The target is a thioredoxin family protein from Bowmanella yangjiangensis.

Target sequence: MREITSYEEFKTLSAERNQLLVYLTASWCGPCKSFSPVMEKVSDAFTSILTTVKVDVDKIPEVSANFKVRSVPTLLMVENGNAVEGMVGTQSYETVSRWLMSNVLVY

Starting nanobody, numbered sequentially along the chain: QVQLQESGGGLVQAGGSLRLSCAASGQTFSDYSMGWFRQAPGKEREFVALISRRGGKTYYADSVQGRFTISRDNAETTVYLQMNSLKPEDTAVYYCAAARSRYTSYNEPSFYWGQGTQVTVSS

This is the structural model for those sequences.
């Protein structure tokens, strides 16, 4: 899973992709310890459908600020620079996969 | 209120092929993206393939890319999974899935599982 290292990188990807799955996390986030492996598996499984990125909210506070995210872990579906859907808290691989099927842009 | 029933599972030798079918009944089939998931013994159900509502886009997990093909027939309200070059690690219960997003003018997303069909690949 690609980790974003600057806000400029995030803005560039957001402009280049029709849809991004954004995983907001932090080093101090206890629940993220168990959710990060789930998100690596999700990212690998759905790599042909959408780009998944990991954002540490302490390293890049602009992302959580712009999307008004107040807790981690949080998943956001970002389209054209807008958070159009989200899930807060830890989730199972099956739950994330079902949510993705309902939210990916497939025509 | 969508009901899904899989068929076409069975025992096959490694290198062989199977075609799974999923018959849908209930509400409008063409409003749903369709997919296949699979669950091996002792593992979580995992994504295999996805096809768009109108059938124009298909997506696959890396482990099946190039070997499996998803297709749909909206007139027959059926989705298919053609599985070629089967391996023992493809052994699982295969589940059909139907999903509808709120972007299709509905206020709530819908997600339905089928009953599952067993695929066993012998070495």
């Amino acid at each position: 899973m690609r980790e974003i290292t600057s806000y400029e990188e995030f803005k560039t990807l957001s402009a280049e992709r029709n849809q991004l799955l954004v995983y907001l996390t932090a080093s101090w986030c206890g629940p993220c310890k168990s959710f990060s492996p789930v998100m690596e598996k999700v990212s690998d499984a759905f790599t042909s459908i959408l780009t998944t990125v990991k954002v540490d909210v302490d390293k890049i506070p602009e992302v959580s600020a712009n999307f008004k995210v107040r807790s981690v872990p949080t998943l956001l579906m970002v389209e054209n620079g807008n958070a159009v859907e989200g899930m807060v808290g830890t989730q199972s691989y099956e739950t994330v996969s079902r949510w993705l099927m309902s939210n990916v842009l497939v025509y | 209120q969508v009901q899904l029933q899989e068929s076409g599972g069975g025992l096959v030798q490694a290198g062989g092929s199977l075609r799974l079918s999923c018959a849908a009944s209930g509400q409008t089939f063409s409003d749903y993206s369709m997919g296949w998931f699979r669950q091996a013994p002792g593992k979580e159900r995992e994504f295999v393939a996805l096809i768009s509502r109108r059938g124009g886009k298909t997506y696959y997990a890396d482990s099946v890319q190039g070997r499996f093909t998803i297709s749909r027939d909206n007139a027959e309200t059926t989705v298919y999974l053609q599985m070629n070059s089967l391996k023992p690690e493809d052994t699982a219960v295969y589940y059909c899935a139907a999903a509808r997003s709120r972007y299709t003018s509905y206020n709530e997303p819908s997600f339905y599982w089928g009953q599952g069909t067993q695929v066993t690949v012998s070495s």

All structures and binding outcomes here are computational estimates, and none has been measured.

With F111I, the binder's predicted hold on the target loosens. In the starting design, our first parent, F111 of CDR3 lies against the target's helical residues R98 and M101. The mutant has no reliable pose, but isoleucine presumably cannot cover those long side chains as a flat ring does.

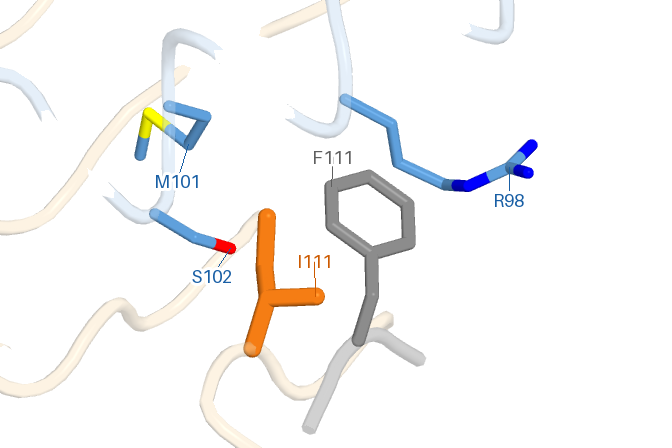
F111I near target R98, M101 and S102, with the old side chain gray, the new one orange and the target's residues blue. Each close-up shows one of several predicted models, with close polar atoms joined by dashes; some don't hold up in repeat predictions, and the text doesn't count them.

Introduced into the parent, S33I/S101W produces a predicted gain in binding. Binder S33, in CDR1, only grazes target V106, whereas I33 packs against both M101 and V106. In CDR3, S101 hardly reaches target S102, but W101 lies on N103 and L105 and hydrogen-bonds to the V104 backbone. Binder R102 gives up its salt bridge to E85. Either larger side chain could help by burying nonpolar surface, so the pair shares the credit. This mutant becomes the parent.

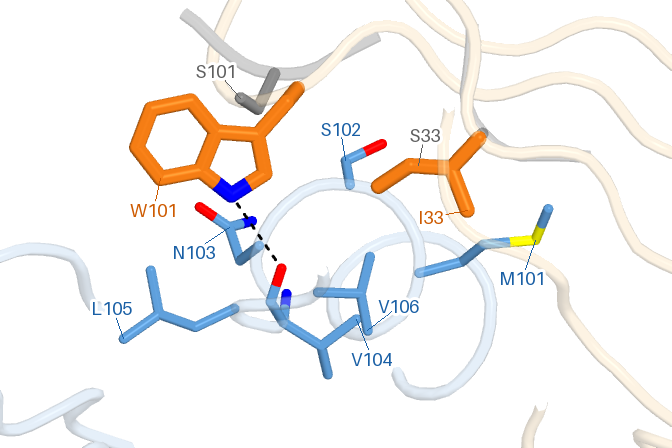
S33I/S101W beside target residues M101 through V106.

Next is I33S/K57R, which impairs modelled binding. Serine loses the contact with target V106 and only brushes M101, while position 57 in CDR2 rests on Y107 as either lysine or arginine. Binder L50 picks up M101. The lost isoleucine packing is the likelier cause, though neither swap is tested alone.

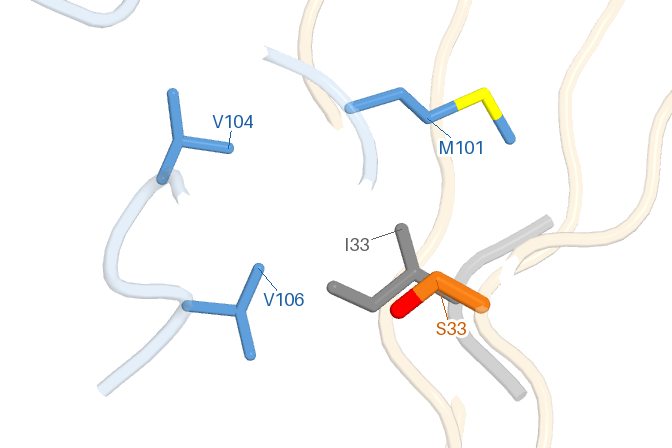
I33S near target M101, V104 and V106.

With R102E, the predicted grip weakens drastically. In the parent, this CDR3 arginine forms a salt bridge with target E79, lies along E85, pairs backbone to backbone with S102, and hydrogen-bonds to N103. The mutant yields no trustworthy pose. Glutamate would put a negative charge beside two acidic residues, which plausibly adds repulsion to the loss of the salt bridge.

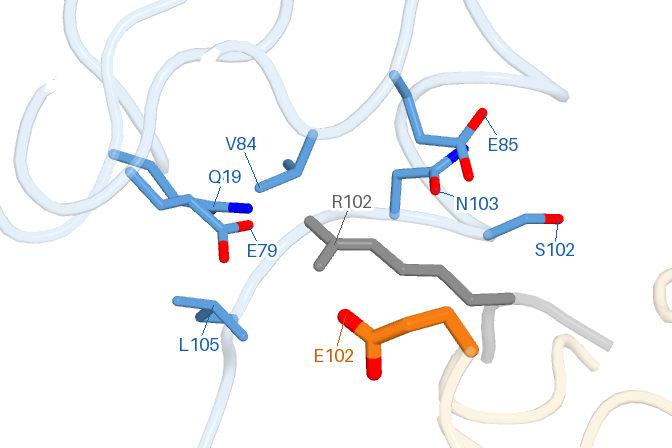
R102E with target residues including E79, E85, S102 and N103.

Placed in the parent, Y59F produces no real change in computed binding. This CDR2 ring sits on target S48, I49 and V106 with or without its hydroxyl, so the hydroxyl appears to contribute little. The parent keeps Y59.

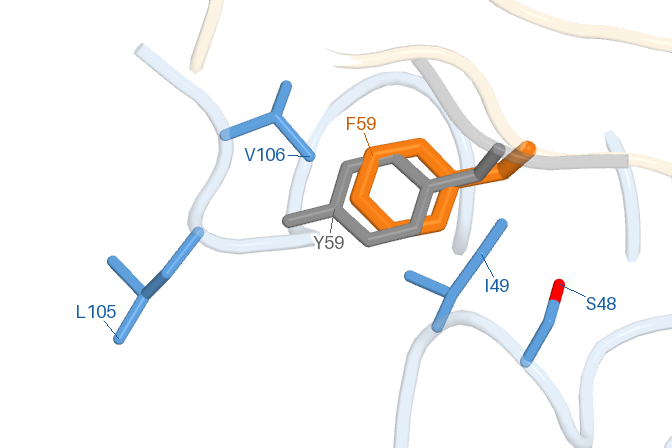
Y59F against target S48, I49, L105 and V106.

At the same position, Y59L leaves predicted binding about where it was. Leucine trades target S48 and V106 for F46 and keeps I49. Around it, binder F47 and L50 leave I49 and Y60 loses its backbone hydrogen bond to S48, while L50 gains M101 and R100 makes a backbone hydrogen bond to S102. The changes seem to cancel, and the swap is not kept.

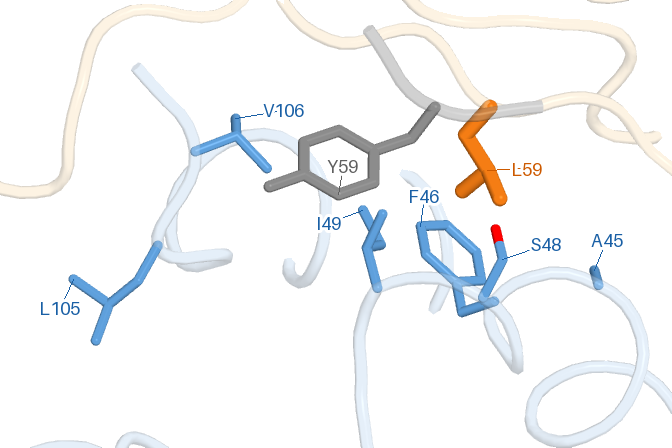
Y59L near target A45, F46, S48, I49 and V106.

When F111P is present, the modelled hold loosens sharply, and no dependable pose emerges. Proline removes the ring that covers target R98 and M101, and it also constrains the CDR3 backbone. That may be why it costs more than isoleucine did in the starting design.

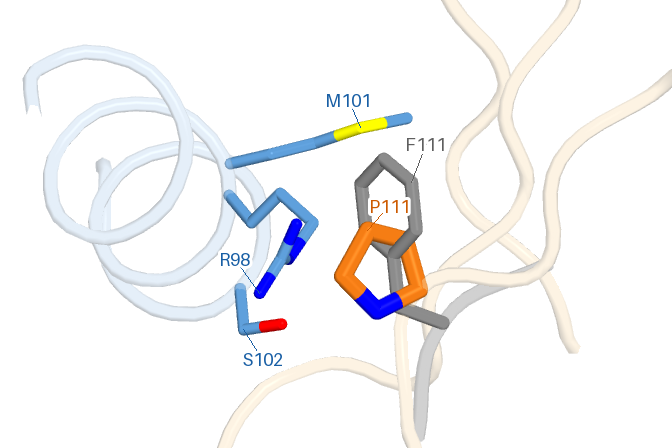
F111P beside target R98, M101 and S102.

Added to the parent, A97M/R102E brings a large predicted loss, again without a credible pose. Binder A97, at the base of CDR3, touches target M101, and methionine might crowd it. But R102E is already very damaging alone, so we learn little about position 97.

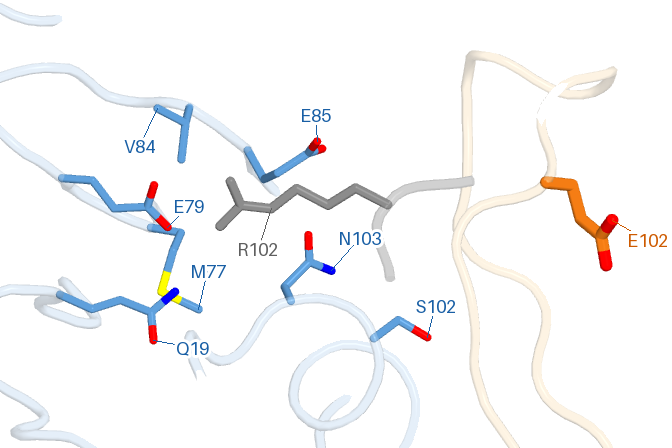
R102E, with the mutant laid onto the parent's pose, near target E79, E85, S102 and N103.

The pair S52V/R102Y severely impairs computed binding and leaves the pose uncertain. In the parent, S52 of CDR2 contacts target V106 and Y107 and hydrogen-bonds to the Y107 backbone, a bond that valine's side chain cannot make. Tyrosine at 102 cannot form the salt bridge to E79. This mutant cannot separate the two effects.

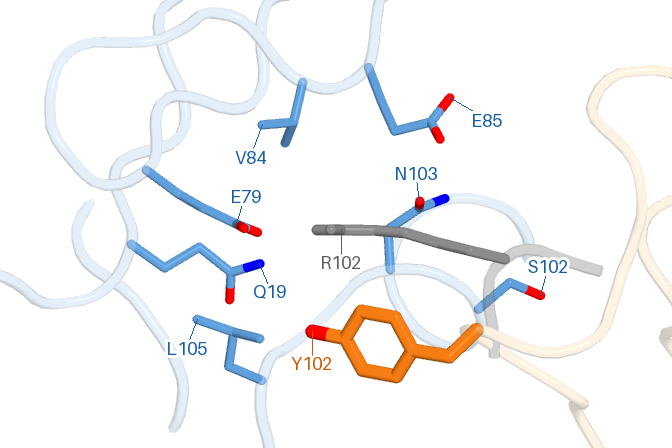
R102Y, with the double mutant laid onto the parent's pose, near target E79, E85, N103 and L105.

With R102Y alone, the predicted hold is also far weaker, and the model finds no convincing pose. This swap could account for the previous result, leaving the cost of S52V unknown. Since a neutral ring fares badly as well as an acid, avoiding repulsion is apparently not enough. The site seems to need arginine's positive charge and hydrogen-bond donors.

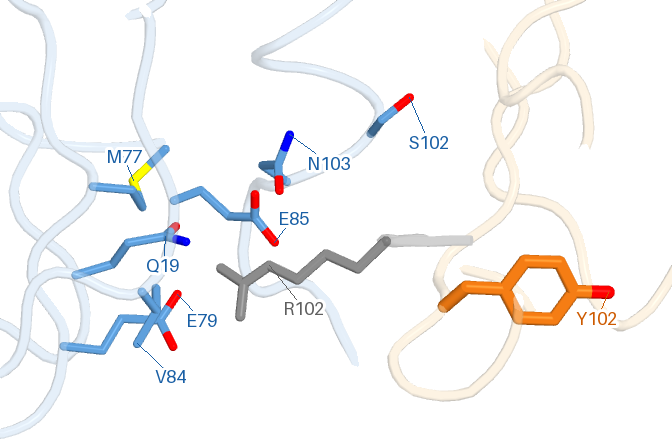
R102Y alone, laid onto the parent's pose, near target E79, V84, E85 and N103.

Introduced into the parent, Y59S produces a large gain in predicted binding. Where tyrosine lay across target S48, I49 and V106, serine hydrogen-bonds to S48 and the A45 backbone while still touching I49. Binder F47 leaves I49 to pack on Y93 and S97, and L50 reaches F46, although I33 loses V106 and E44 loses Y93. Phenylalanine and leucine made no difference here, so I infer that a small hydroxyl side chain lets this face seat better while satisfying a backbone group on the target. This is the new parent.

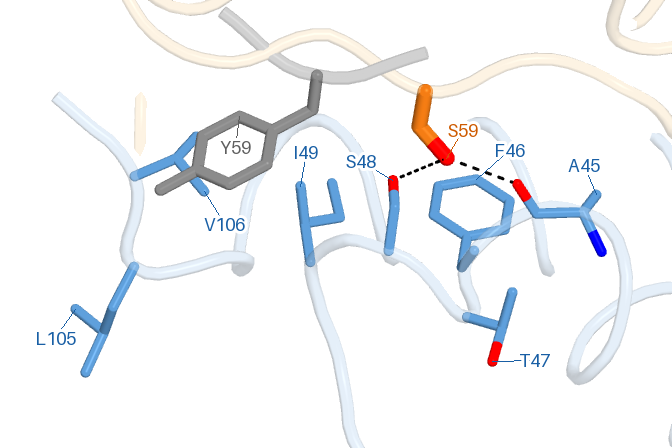
Y59S near target A45, F46, S48, I49 and V106.

Back in CDR3, W101P improves modelled binding. Tryptophan packs on target N103 and L105 and bonds to the backbone of N103 and V104, whereas proline scarcely touches S102. The direct contacts therefore don't explain the gain. However, binder Y103 now packs on L105 and hydrogen-bonds to the V106 backbone, and I33 shifts from M101 to V106. Proline may shape the loop so that Y103 takes over from the tryptophan. The swap is carried forward.

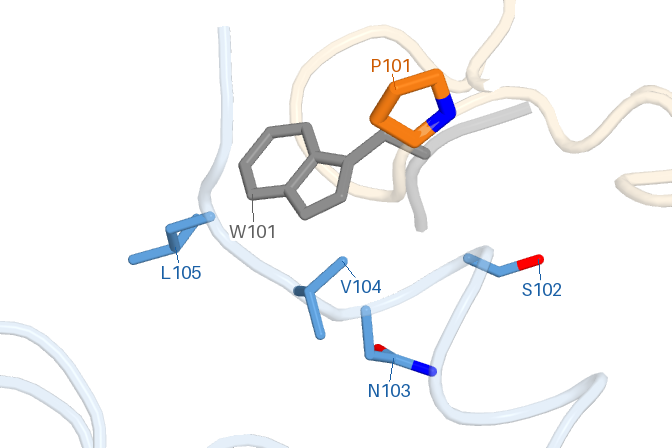
W101P beside target S102, N103, V104 and L105.

With S59Y/F111P, the predicted hold slackens greatly. Tyrosine returns to target S48, I49 and V106 and gives up the bond to A45, while proline keeps R98 but loses M101. Binder F37, F47 and L50 lose R98, S97 and F46 respectively, and new contacts from A97 and S110 evidently don't compensate. Both swaps probably contribute, since one reverses a large gain and the other was costly alone.

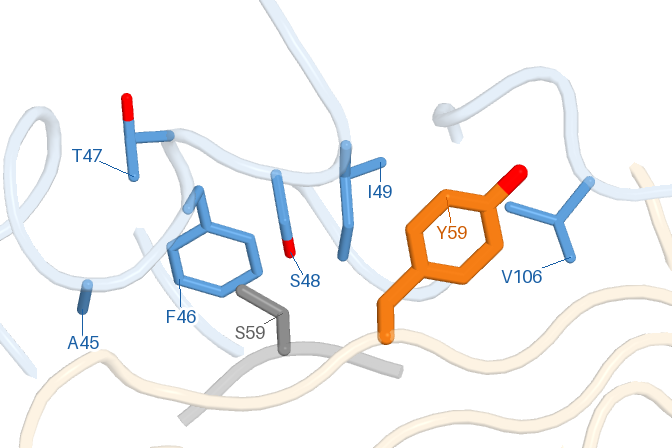
S59Y near target A45, S48, I49 and V106.

In the parent's CDR2, R54V produces no appreciable change in computed binding. Arginine and valine both rest on Y107, the target's terminal residue, suggesting that this contact needs neither length nor charge. R54 stays.

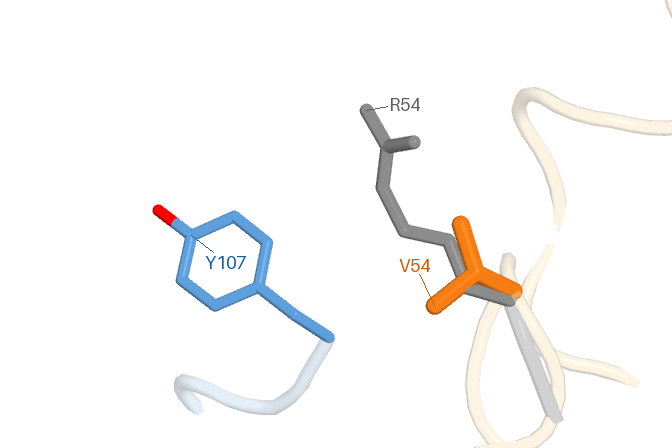
R54V beside target Y107.

The combination G35M/T58M badly impairs predicted binding, and no reliable pose remains. Binder G35, in CDR1, lies just within reach of target M101, so methionine may find no room. T58, in CDR2, hydrogen-bonds to S48 through its backbone, which methionine could in principle still do. Crowding at 35 is my guess, but the swaps are not separated.

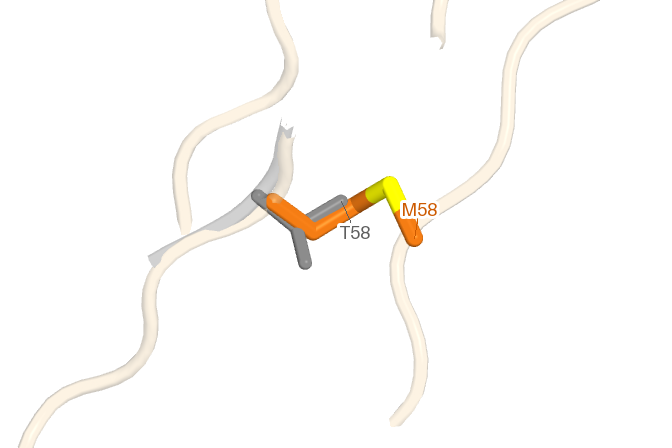
T58M, with the mutant laid onto the parent's pose and no target residue close enough to draw.

With R54K, the modelled hold stays much the same. Lysine lies on target Y107 just as arginine and valine do, which again points to a tolerant position. The parent is unchanged.

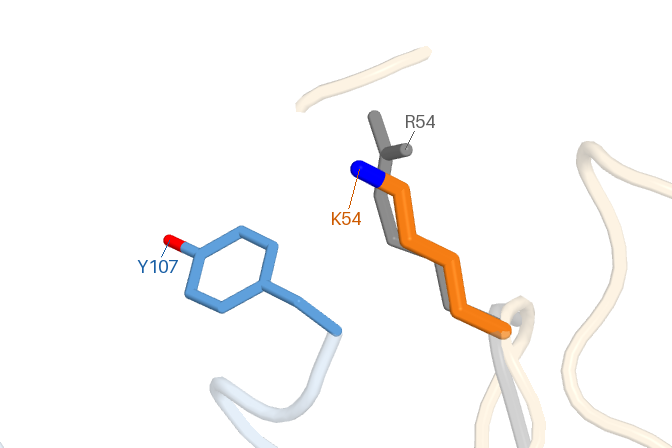
R54K beside target Y107.

Introduced into the parent, L50A produces a predicted loss in binding. This CDR2 leucine spans target F46, I49 and M101, and alanine retains only M101. Binder S52 and S59 also lose their hydrogen bonds to the Y107 and A45 backbones, and S59 slips from I49 to F46, although R100 gains a backbone bond to S102. Leucine probably both fills the hydrophobic patch and holds its neighbours in place, and it stays.

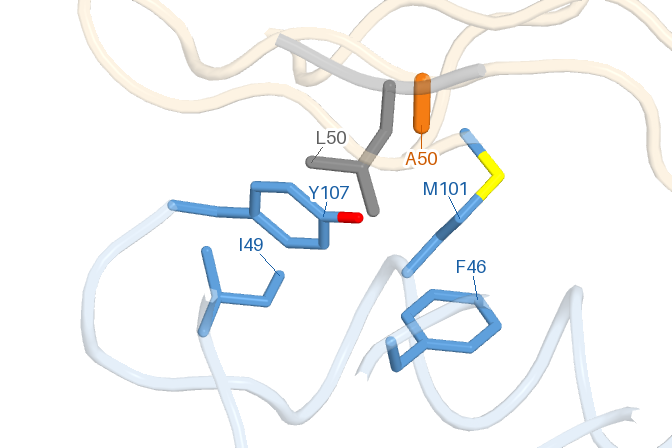
L50A among target F46, I49, M101 and Y107.

The best design carries S33I/Y59S/S101P relative to the start. It is predicted to bind far better, with a confidently modelled interface.

Final sequence: QVQLQESGGGLVQAGGSLRLSCAASGQTFSDYIMGWFRQAPGKEREFVALISRRGGKTSYADSVQGRFTISRDNAETTVYLQMNSLKPEDTAVYYCAAARPRYTSYNEPSFYWGQGTQVTVSS

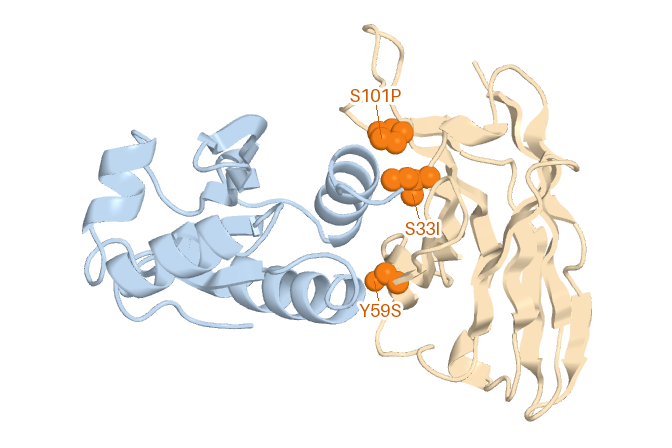
The final complex, with the target pale blue, the binder pale orange and the side chains that differ from the start as orange spheres.

For this target, the predictions favor nonpolar cover over F46, I49, R98 and M101, with a leucine at binder position 50 and an aromatic ring at 111. Isoleucine at 33, against target V106, looks useful, though it was never isolated. The framework adds F37, F47 and W113 along the helix running from Y93 to M101, plus a salt bridge from R45 to E94, none of which was varied.

Around that core, the models prefer well-placed polar groups: arginine at 102 facing target E79 and E85, and serine at 59 bonding to the A45 backbone. Binder S52 and Y103 bond to the backbone of the target's tail, and proline at 101 does better than tryptophan, perhaps by positioning Y103. Position 54 accepts arginine, lysine or valine. The changes to avoid, on these predictions, are glutamate or tyrosine at 102, isoleucine or proline at 111, alanine at 50, a return to bulk at 59, and methionines at 35 and 58 together.